The target is toxin CSTX-20 from Araneoidea.

Target sequence: MNRIILAAFVICAYLAVCEAKKCSSQSDCADDECCIQVTRFLSPTCRKLKQKDDFCLSEETKNEDKYLFACPCAPGLKCKPEKTTDDNGIVTFLNTRCVEE

Starting nanobody (the binder), numbered sequentially along its chain: QVQLVESGGGLVQPGGSLRLSCAASGFTFEDYAMGWYRQAPGKQRELVARFVDDDNTLYADSVKGRFTISGDNAKNTVYLQMNSLKPEDTAVYYCNALDLILLGRGIERHYWGQGTQVTVSS

Modelled complex:
Amino acid sequence: MNRIILAAFVICAYLAVCEAKKCSSQSDCADDECCIQVTRFLSPTCRKLKQKDDFCLSEETKNEDKYLFACPCAPGLKCKPEKTTDDNGIVTFLNTRCVEE
Amino acid sequence: QVQLVESGGGLVQPGGSLRLSCAASGFTFEDYAMGWYRQAPGKQRELVARFVDDDNTLYADSVKGRFTISGDNAKNTVYLQMNSLKPEDTAVYYCNALDLILLGRGIERHYWGQGTQVTVSS
């Protein structure tokens, strides 16, 4: 991936965070959004729930305030890894995507 | 190799307090999000609290206001102060470290401790 393409991804991610509605809890966001803290340096913002085939976190927890790192899958979808390995307490989830329930 | 060792579990009466500790070794503490999960018999494991740094913590709704997670970078240790304990807090509590470097590369890797039993009963 060349520097222009990589820079475009960073700029788009930054602009999306800056333009997104700030939130303090899930109730500040639309029904198809979650209140998420993407990085520790930015305020939490509303972002769209994950859709079919989007990357998701296997060990997520819903709560009233905010999510960290990634929004959950949209209703009707579940987060499923393609492969899980467990090596004496080292658990790795690979290619984890939102899939139909 | 990364290792997580929990301590501080035990039997306590309702309304009591316990402080769990998780000593971590084998990594740079800042590269991980530390956390506590719990699993009651017959239940799925659930996140109780997550600690990234002093300004970035998360709690399950069921423990807000009663539990406090904190970290000591110098000791590579994360703590869970549990106050106003209820019978429904009875579970095995597991320390967890989520690798933030790998997460940025799309790989979700967790390190789990062996667990410490917390029992809240009269």
């Amino acid at each position: 991936m060349n520097r222009i393409i990589l820079a475009a991804f960073v700029i788009c991610a930054y602009l999306a965070v800056c333009e997104a509605k700030k939130c303090s809890s899930q109730s500040d966001c639309a029904d198809d959004e979650c209140c998420i803290q993407v990085t520790r340096f930015l305020s939490p913002t509303c972002r769209k729930l994950k859709q079919k085939d989007d990357f998701c976190l296997s060990e997520e927890t819903k709560n009233e305030d905010k999510y960290l790192f990634a929004c959950p899958c949209a209703p009707g979808l579940k987060c499923k890894p393609e492969k899980t390995t467990d090596d004496n307490g080292i658990v790795t989830f690979l290619n984890t995507r939102c899939v139909e329930e | 190799q990364v290792q997580l060792v929990e301590s501080g579990g035990g039997l306590v009466q309702p309304g009591g307090s316990l402080r769990l500790s998780c000593a971590a070794s084998g990594f740079t503490f800042e590269d991980y999000a530390m956390g506590w999960y719990r699993q009651a018999p017959g239940k799925q494991r659930e996140l109780v609290a997550r600690f990234v740094d002093d300004d970035n913590t998360l709690y399950a709704d069921s423990v807000k206001g009663r539990f406090t997670i904190s970290g000591d970078n110098a000791k590579n240790t994360v703590y869970l102060q549990m106050n106003s304990l209820k019978p429904e807090d009875t579970a095995v509590y597991y320390c967890n470290a989520l690798d933030l470097i790998l997460l940025g590369r799309g790989i979700e890797r967790h390190y789990w401790g062996q667990g410490t039993q917390v029992t809240v009963s009269s």

All structures and effects on binding described here are a model's computed estimates, and none has been measured.

Problem. The first step makes substitutions Y59H and H110K. The binder's CDR2 Tyr59 grazes target Asn63, while its CDR3 His110 packs against target Glu59 and Phe93 and forms a backbone hydrogen bond with Val91. How does binding respond?

Solution. The variant is predicted to bind more weakly, so the starting design remains the baseline. His59 only brushes target Lys62. Lys110 keeps the backbone bond and gains a salt bridge to target Glu59, but loses Phe93. The new charge pair may not repay the lost ring packing, though either substitution could be responsible.

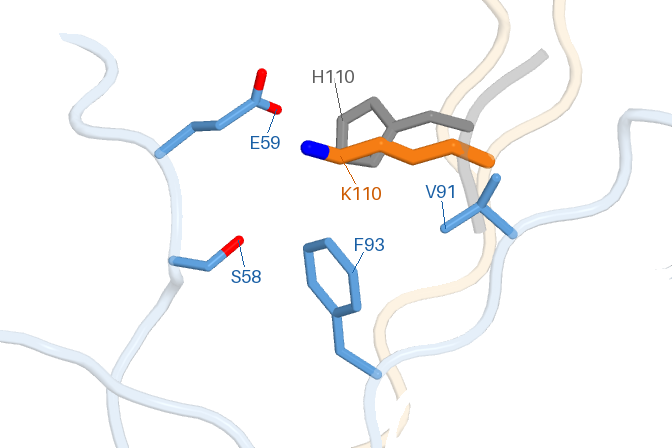
H110K beside target Ser58, Glu59, Val91 and Phe93, with the old side chain gray, the new one orange and target residues blue. The close-ups each come from a single predicted structure, whose polar contacts are dashed; the text follows the consensus of the predictions, so the two can differ.

Problem. In the binder's CDR3, Gly106 lies just within reach of target Phe55, and Arg109 packs against target Ile90 and hydrogen-bonds to Thr92. What do G106A and R109Q do?

Solution. They are predicted to strengthen binding, and both enter the baseline. Ala106 packs against target Phe55, while Gln109 preserves the arginine's contacts without its charge. The added methyl group on an aromatic ring is a plausible source of the gain, but the substitutions are not tested separately.

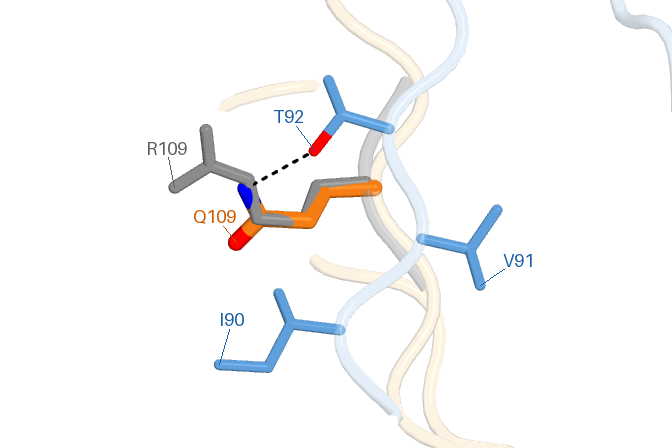
R109Q with target Ile90, Val91 and Thr92.

Problem. Binder Glu108, in CDR3, packs against target Leu57, Ser58 and Phe93, hydrogen-bonds to Ser58 and the Glu59 backbone, and pairs backbones with Phe93. Binder His110 also rests on Phe93. What follows from E108S with H110L?

Solution. This design is predicted to bind much more weakly and is dropped. The model finds no reliable bound arrangement. Serine is probably too short to reproduce the glutamate's hydrogen bonds, although losing the histidine ring may also matter.

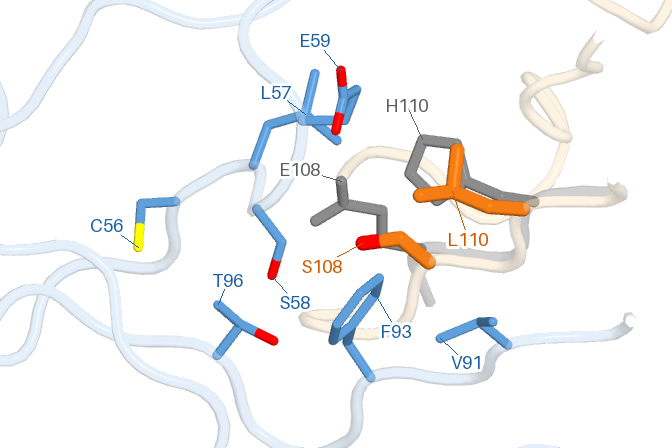
E108S and H110L with target Cys56, Leu57, Ser58, Glu59, Val91, Phe93 and Thr96.

Problem. The binder's Ala33 in CDR1 and Leu100 in CDR3 both press on target Phe69. What is the effect of A33V and L100I?

Solution. The pair is predicted to weaken binding greatly, so the baseline stays. Both new residues still touch target Phe69, but binder Val52 loses it, and binder Leu47 leaves target Glu59 and Thr61. Valine and isoleucine branch close to the backbone, and one or both may crowd a snug site.

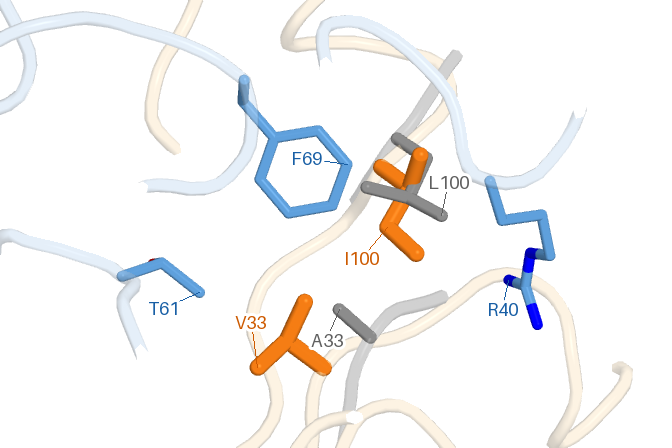
L100I and A33V with target Arg40, Thr61 and Phe69.

Problem. Binder Asn56, in CDR2, hydrogen-bonds to target Gln37 and packs against it and Arg40. Binder Leu98, in CDR3, touches target Phe69. How do N56D and L98W fare?

Solution. The variant is predicted to bind far more weakly and is set aside. Asp56 keeps target Arg40 but loses Gln37, while Trp98 reaches target Leu57 as well as Phe69. The bulky indole may fit poorly despite its wider reach, but this step cannot apportion the loss.

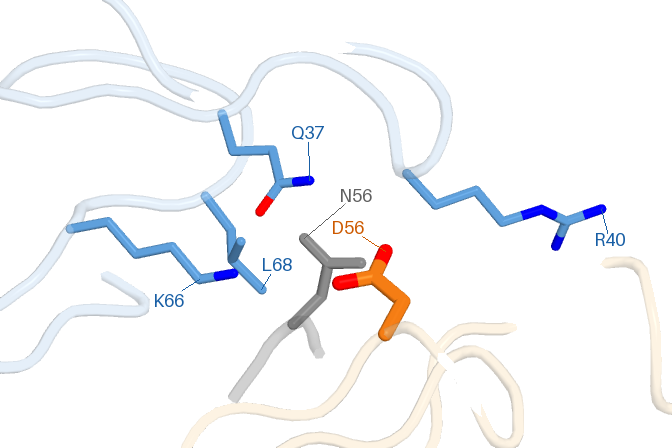
N56D with target Gln37, Arg40, Lys66 and Leu68.

Problem. The binder's CDR2 Leu58 lies against target Thr61, Tyr67 and Leu68, and its Glu108 bonds to the target's Ser58–Glu59 loop. What happens with L58Y and E108W?

Solution. Binding is predicted to weaken sharply, with no dependable placement of the nanobody, and neither substitution is kept. Tryptophan cannot accept hydrogen bonds as a carboxylate does, and either large ring could be hard to accommodate.

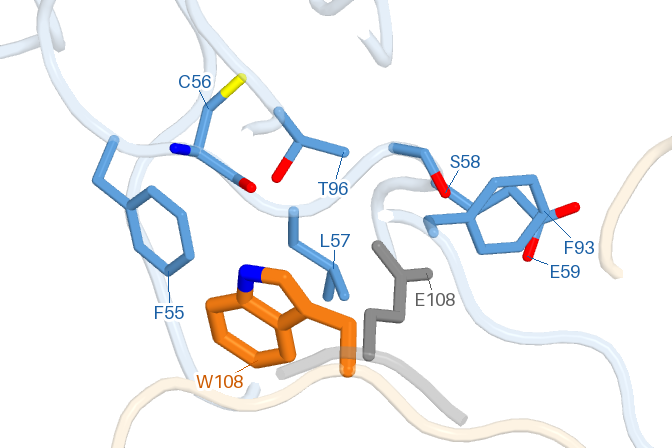
E108W with target Phe55, Cys56, Leu57, Ser58, Glu59, Phe93 and Thr96.

Problem. This step combines N56D with A106T. Binder Asn56 contacts target Gln37 and Arg40, and binder Ala106 sits on target Phe55. Where does this leave binding?

Solution. Predicted binding is essentially unchanged, and the baseline stands. Thr106 still packs against target Phe55, and Asp56 again gives up target Gln37. Unless the two effects cancel, that hydrogen bond is dispensable, which points to tryptophan as the main cause of the loss with N56D and L98W.

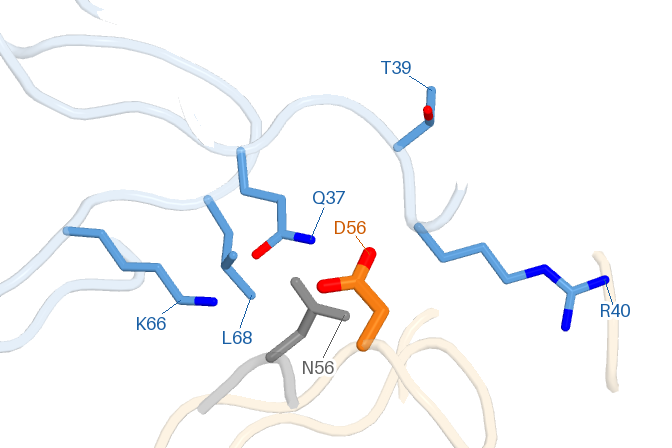
N56D with target Gln37, Thr39, Arg40, Lys66 and Leu68.

Problem. Binder Tyr59 skims target Lys62 and Asn63, while binder Tyr111, in CDR3, packs against target Ile90. What comes of Y59I and Y111R?

Solution. The design is predicted to bind more tightly and becomes the baseline. Ile59 makes only light contact with target Asn63, and Arg111 still covers target Ile90, presumably with its long aliphatic stem. Binder Asp61 gains a hydrogen bond to the target's Asn63 backbone. These modest shifts do not reveal which substitution helps.

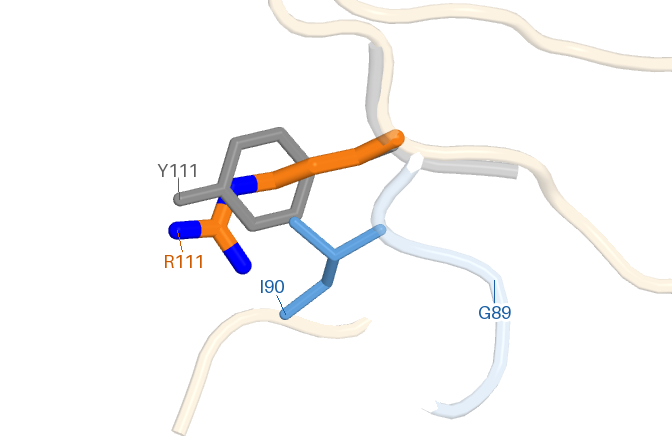
Y111R with target Gly89 and Ile90.

Problem. Binder Leu98 packs against target Phe69. What does L98F do on its own?

Solution. It is predicted to strengthen binding and joins the baseline. Phe98 spans target Leu57 and Phe69, and binder Arg50 now meets target Thr61 and Phe69. Target Glu59 trades binder Tyr37 and Leu47 for a salt bridge with binder Arg45. A phenyl ring probably fills this hydrophobic space better than leucine. Tryptophan reaches the same target residues, so the difference presumably lies in size or shape.

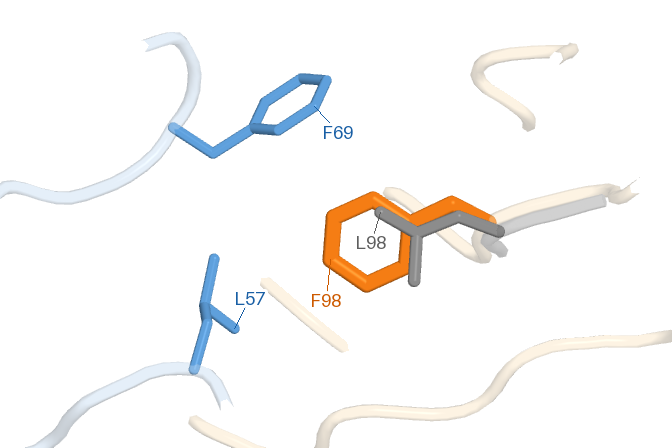
L98F with target Leu57 and Phe69.

Problem. Binder His110 rests on target Glu59 and Phe93, with a backbone bond to Val91. How does H110Y compare?

Solution. It is predicted to bind about as tightly as the baseline, which is retained. Tyr110 reproduces all these contacts, suggesting that either flat ring serves here.

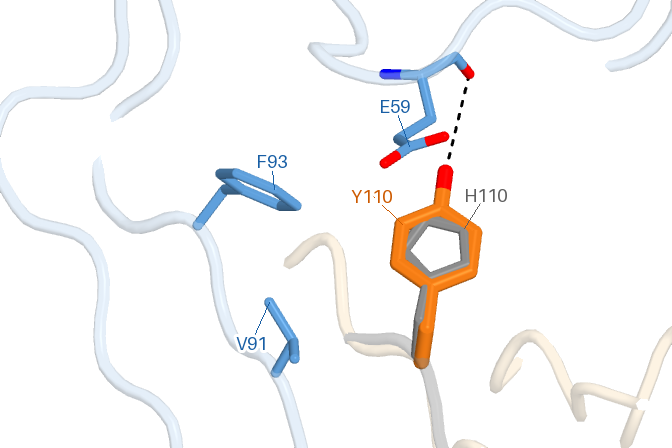
H110Y with target Glu59, Val91 and Phe93.

Problem. Binder Glu108 lies among target Leu57, Ser58, Glu59 and Phe93, and binder Arg111 touches target Ile90. What results from E108F and R111Y?

Solution. The variant is predicted to bind much more weakly and is discarded, with no credible complex emerging. Tyr111 is compatible with the interface in earlier baselines, so suspicion falls mainly on Phe108, whose side chain cannot form the glutamate's hydrogen bonds.

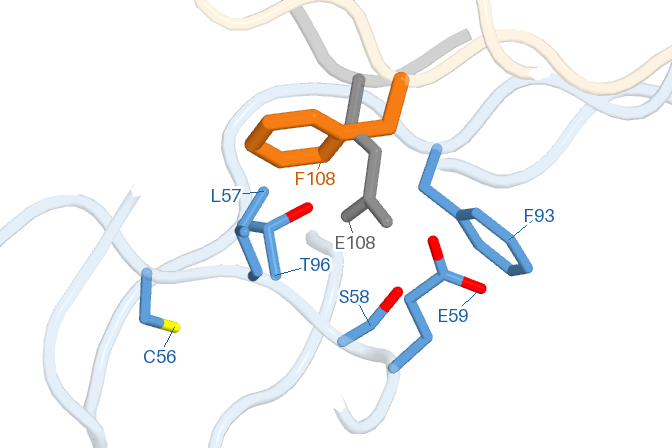
E108F with target Cys56, Leu57, Ser58, Glu59, Phe93 and Thr96.

Problem. The binder's CDR3 Ile107 glances off target Phe55, Thr92 and Leu94, while its Glu108 bonds to target Ser58 and Glu59. What is expected of I107T with E108K?

Solution. They are predicted to weaken binding severely and are not adopted. The bound position is too uncertain to yield contacts. Since Ile107 touches so lightly, the likelier cause is lysine, which puts a positive hydrogen-bond donor in place of a negative acceptor.

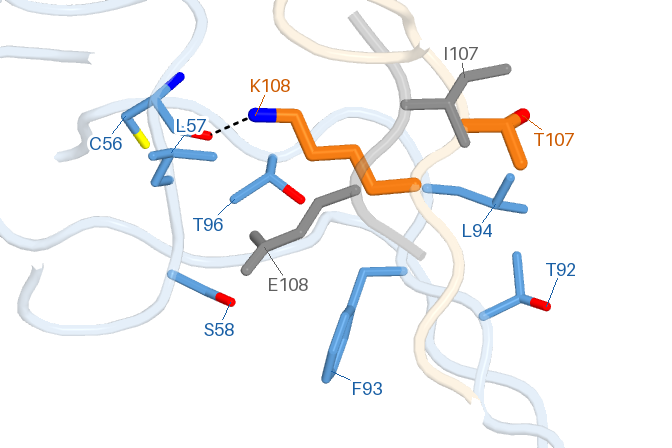
E108K and I107T with target Cys56, Leu57, Ser58, Thr92, Phe93, Leu94 and Thr96.

Problem. Binder Leu58 now nestles among target Thr61, Lys62, Asn63, Lys66 and Leu68, and binder Arg111 covers target Ile90. How does the design respond to L58P and R111P?

Solution. It is predicted to bind far more weakly, without a trustworthy docked structure, so the baseline holds. Proline restricts the backbone and lacks an amide hydrogen. At either site it could disturb the neighbouring backbone bonds to the target as well as remove packing.

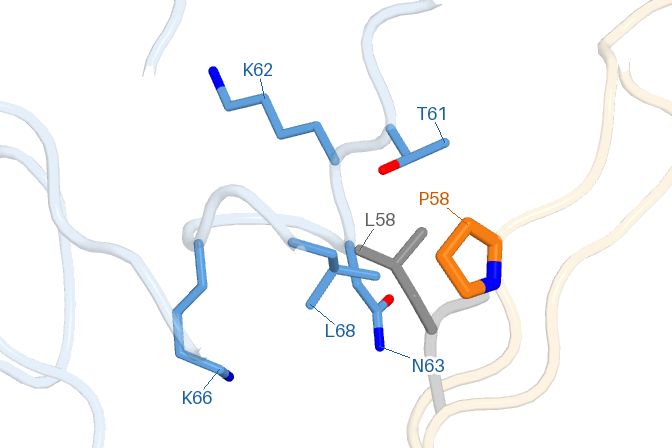
L58P with target Thr61, Lys62, Asn63, Lys66 and Leu68.

Problem. Binder Arg111 lies against target Ile90. What does the single substitution R111N do?

Solution. It is predicted to weaken binding substantially, so arginine stays. Asn111 only grazes target Gly89 and Ile90, and farther away binder Leu47, Arg50 and Thr57 lose contacts with target Thr61, Leu68 and Lys66, respectively. Tyrosine and arginine both offer enough nonpolar surface to cover Ile90, which short, polar asparagine probably lacks.

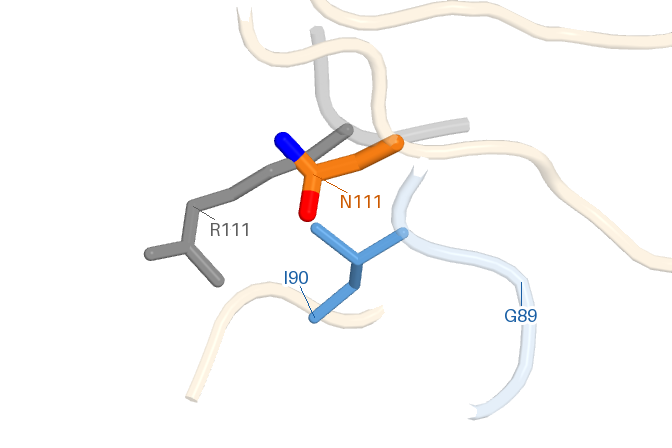
R111N with target Gly89 and Ile90.

Problem. Binder Phe98 spans target Leu57 and Phe69, while binder Glu108 hydrogen-bonds to the target's Ser58–Glu59 loop. What follows from F98R and E108Y?

Solution. The variant is predicted to bind much more weakly and is rejected. No binding mode is modelled with confidence. Arginine would bring charge into a hydrophobic patch and tyrosine would remove the carboxylate, so either could account for the loss.

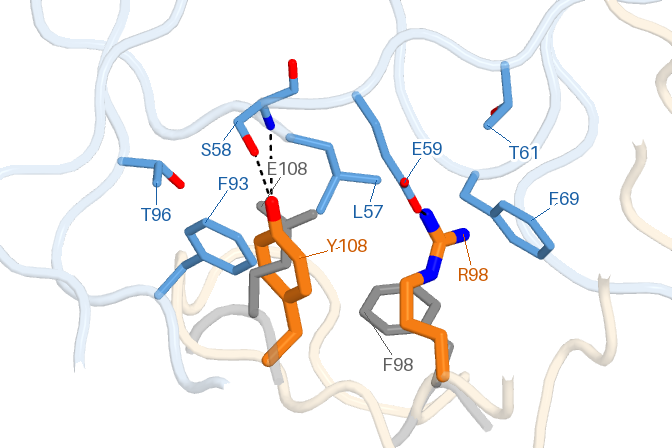
E108Y and F98R with target Leu57, Ser58, Glu59, Thr61, Phe69, Phe93 and Thr96.

Problem. In the binder's CDR2, Thr57 forms a backbone hydrogen bond to target Lys66, and Leu58 packs along the target loop from Thr61 to Leu68. What do T57K and L58A do?

Solution. They are predicted to weaken binding and are left out. Lys57 bonds through its backbone to target Asn63 instead, and binder Ile59 loses its own bond there. Ala58 scarcely reaches target Thr61, Lys62 and Leu68. Lost leucine packing is a likely cause, though the lysine may contribute.

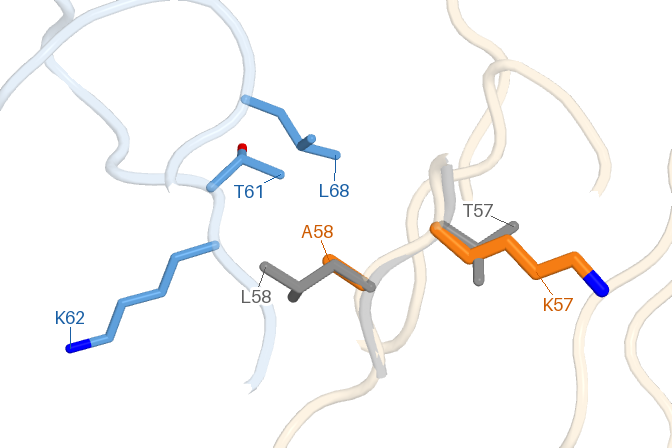
L58A and T57K with target Thr61, Lys62 and Leu68, the old binder overlaid on the new pose.

The best design overall carries Y59I, L98F, G106A, R109Q and Y111R. It has a confidently modelled interface and is predicted to bind much more tightly than the starting nanobody.

Final sequence: QVQLVESGGGLVQPGGSLRLSCAASGFTFEDYAMGWYRQAPGKQRELVARFVDDDNTLIADSVKGRFTISGDNAKNTVYLQMNSLKPEDTAVYYCNAFDLILLGRAIEQHRWGQGTQVTVSS

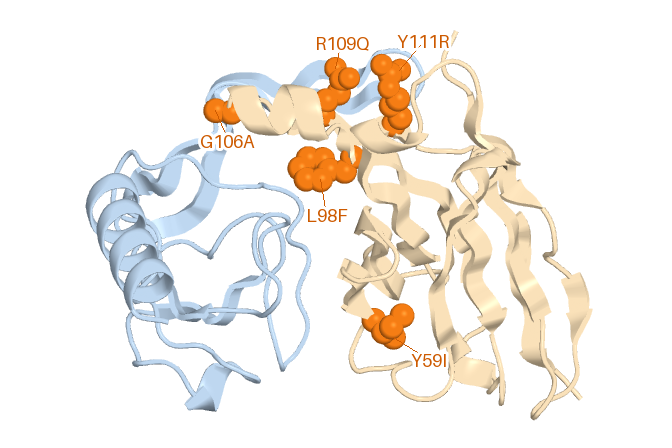
The whole final complex, with the target pale blue, the binder pale orange and side chains that differ from the start as orange spheres.

For this target, the predictions favor a CDR3 that pairs its backbone with target Gly89, Val91 and Phe93 and keeps Glu108 bonded to the target's Ser58–Glu59 loop. Every design replacing that glutamate loses a reliable pose, although each also carries another substitution. Along this stretch, the binder is best served by glutamine at 109 against target Thr92, a histidine or tyrosine ring at 110 against Phe93, and a long side chain such as arginine at 111 over Ile90.

They also favor closely fitted hydrophobic packing. Binder Phe98 spans target Leu57 and Phe69, with binder Ala33 and Leu100 also on Phe69. Binder position 106 suits alanine or threonine against target Phe55, and binder Leu58 supports the target's Thr61–Leu68 loop.

The clearest substitution to avoid in the binder is asparagine at 111. Paired substitutions also argue, less directly, against tryptophan or arginine at 98, valine at 33 with isoleucine at 100, lysine at 110, alanine at 58, and proline at 58 or 111.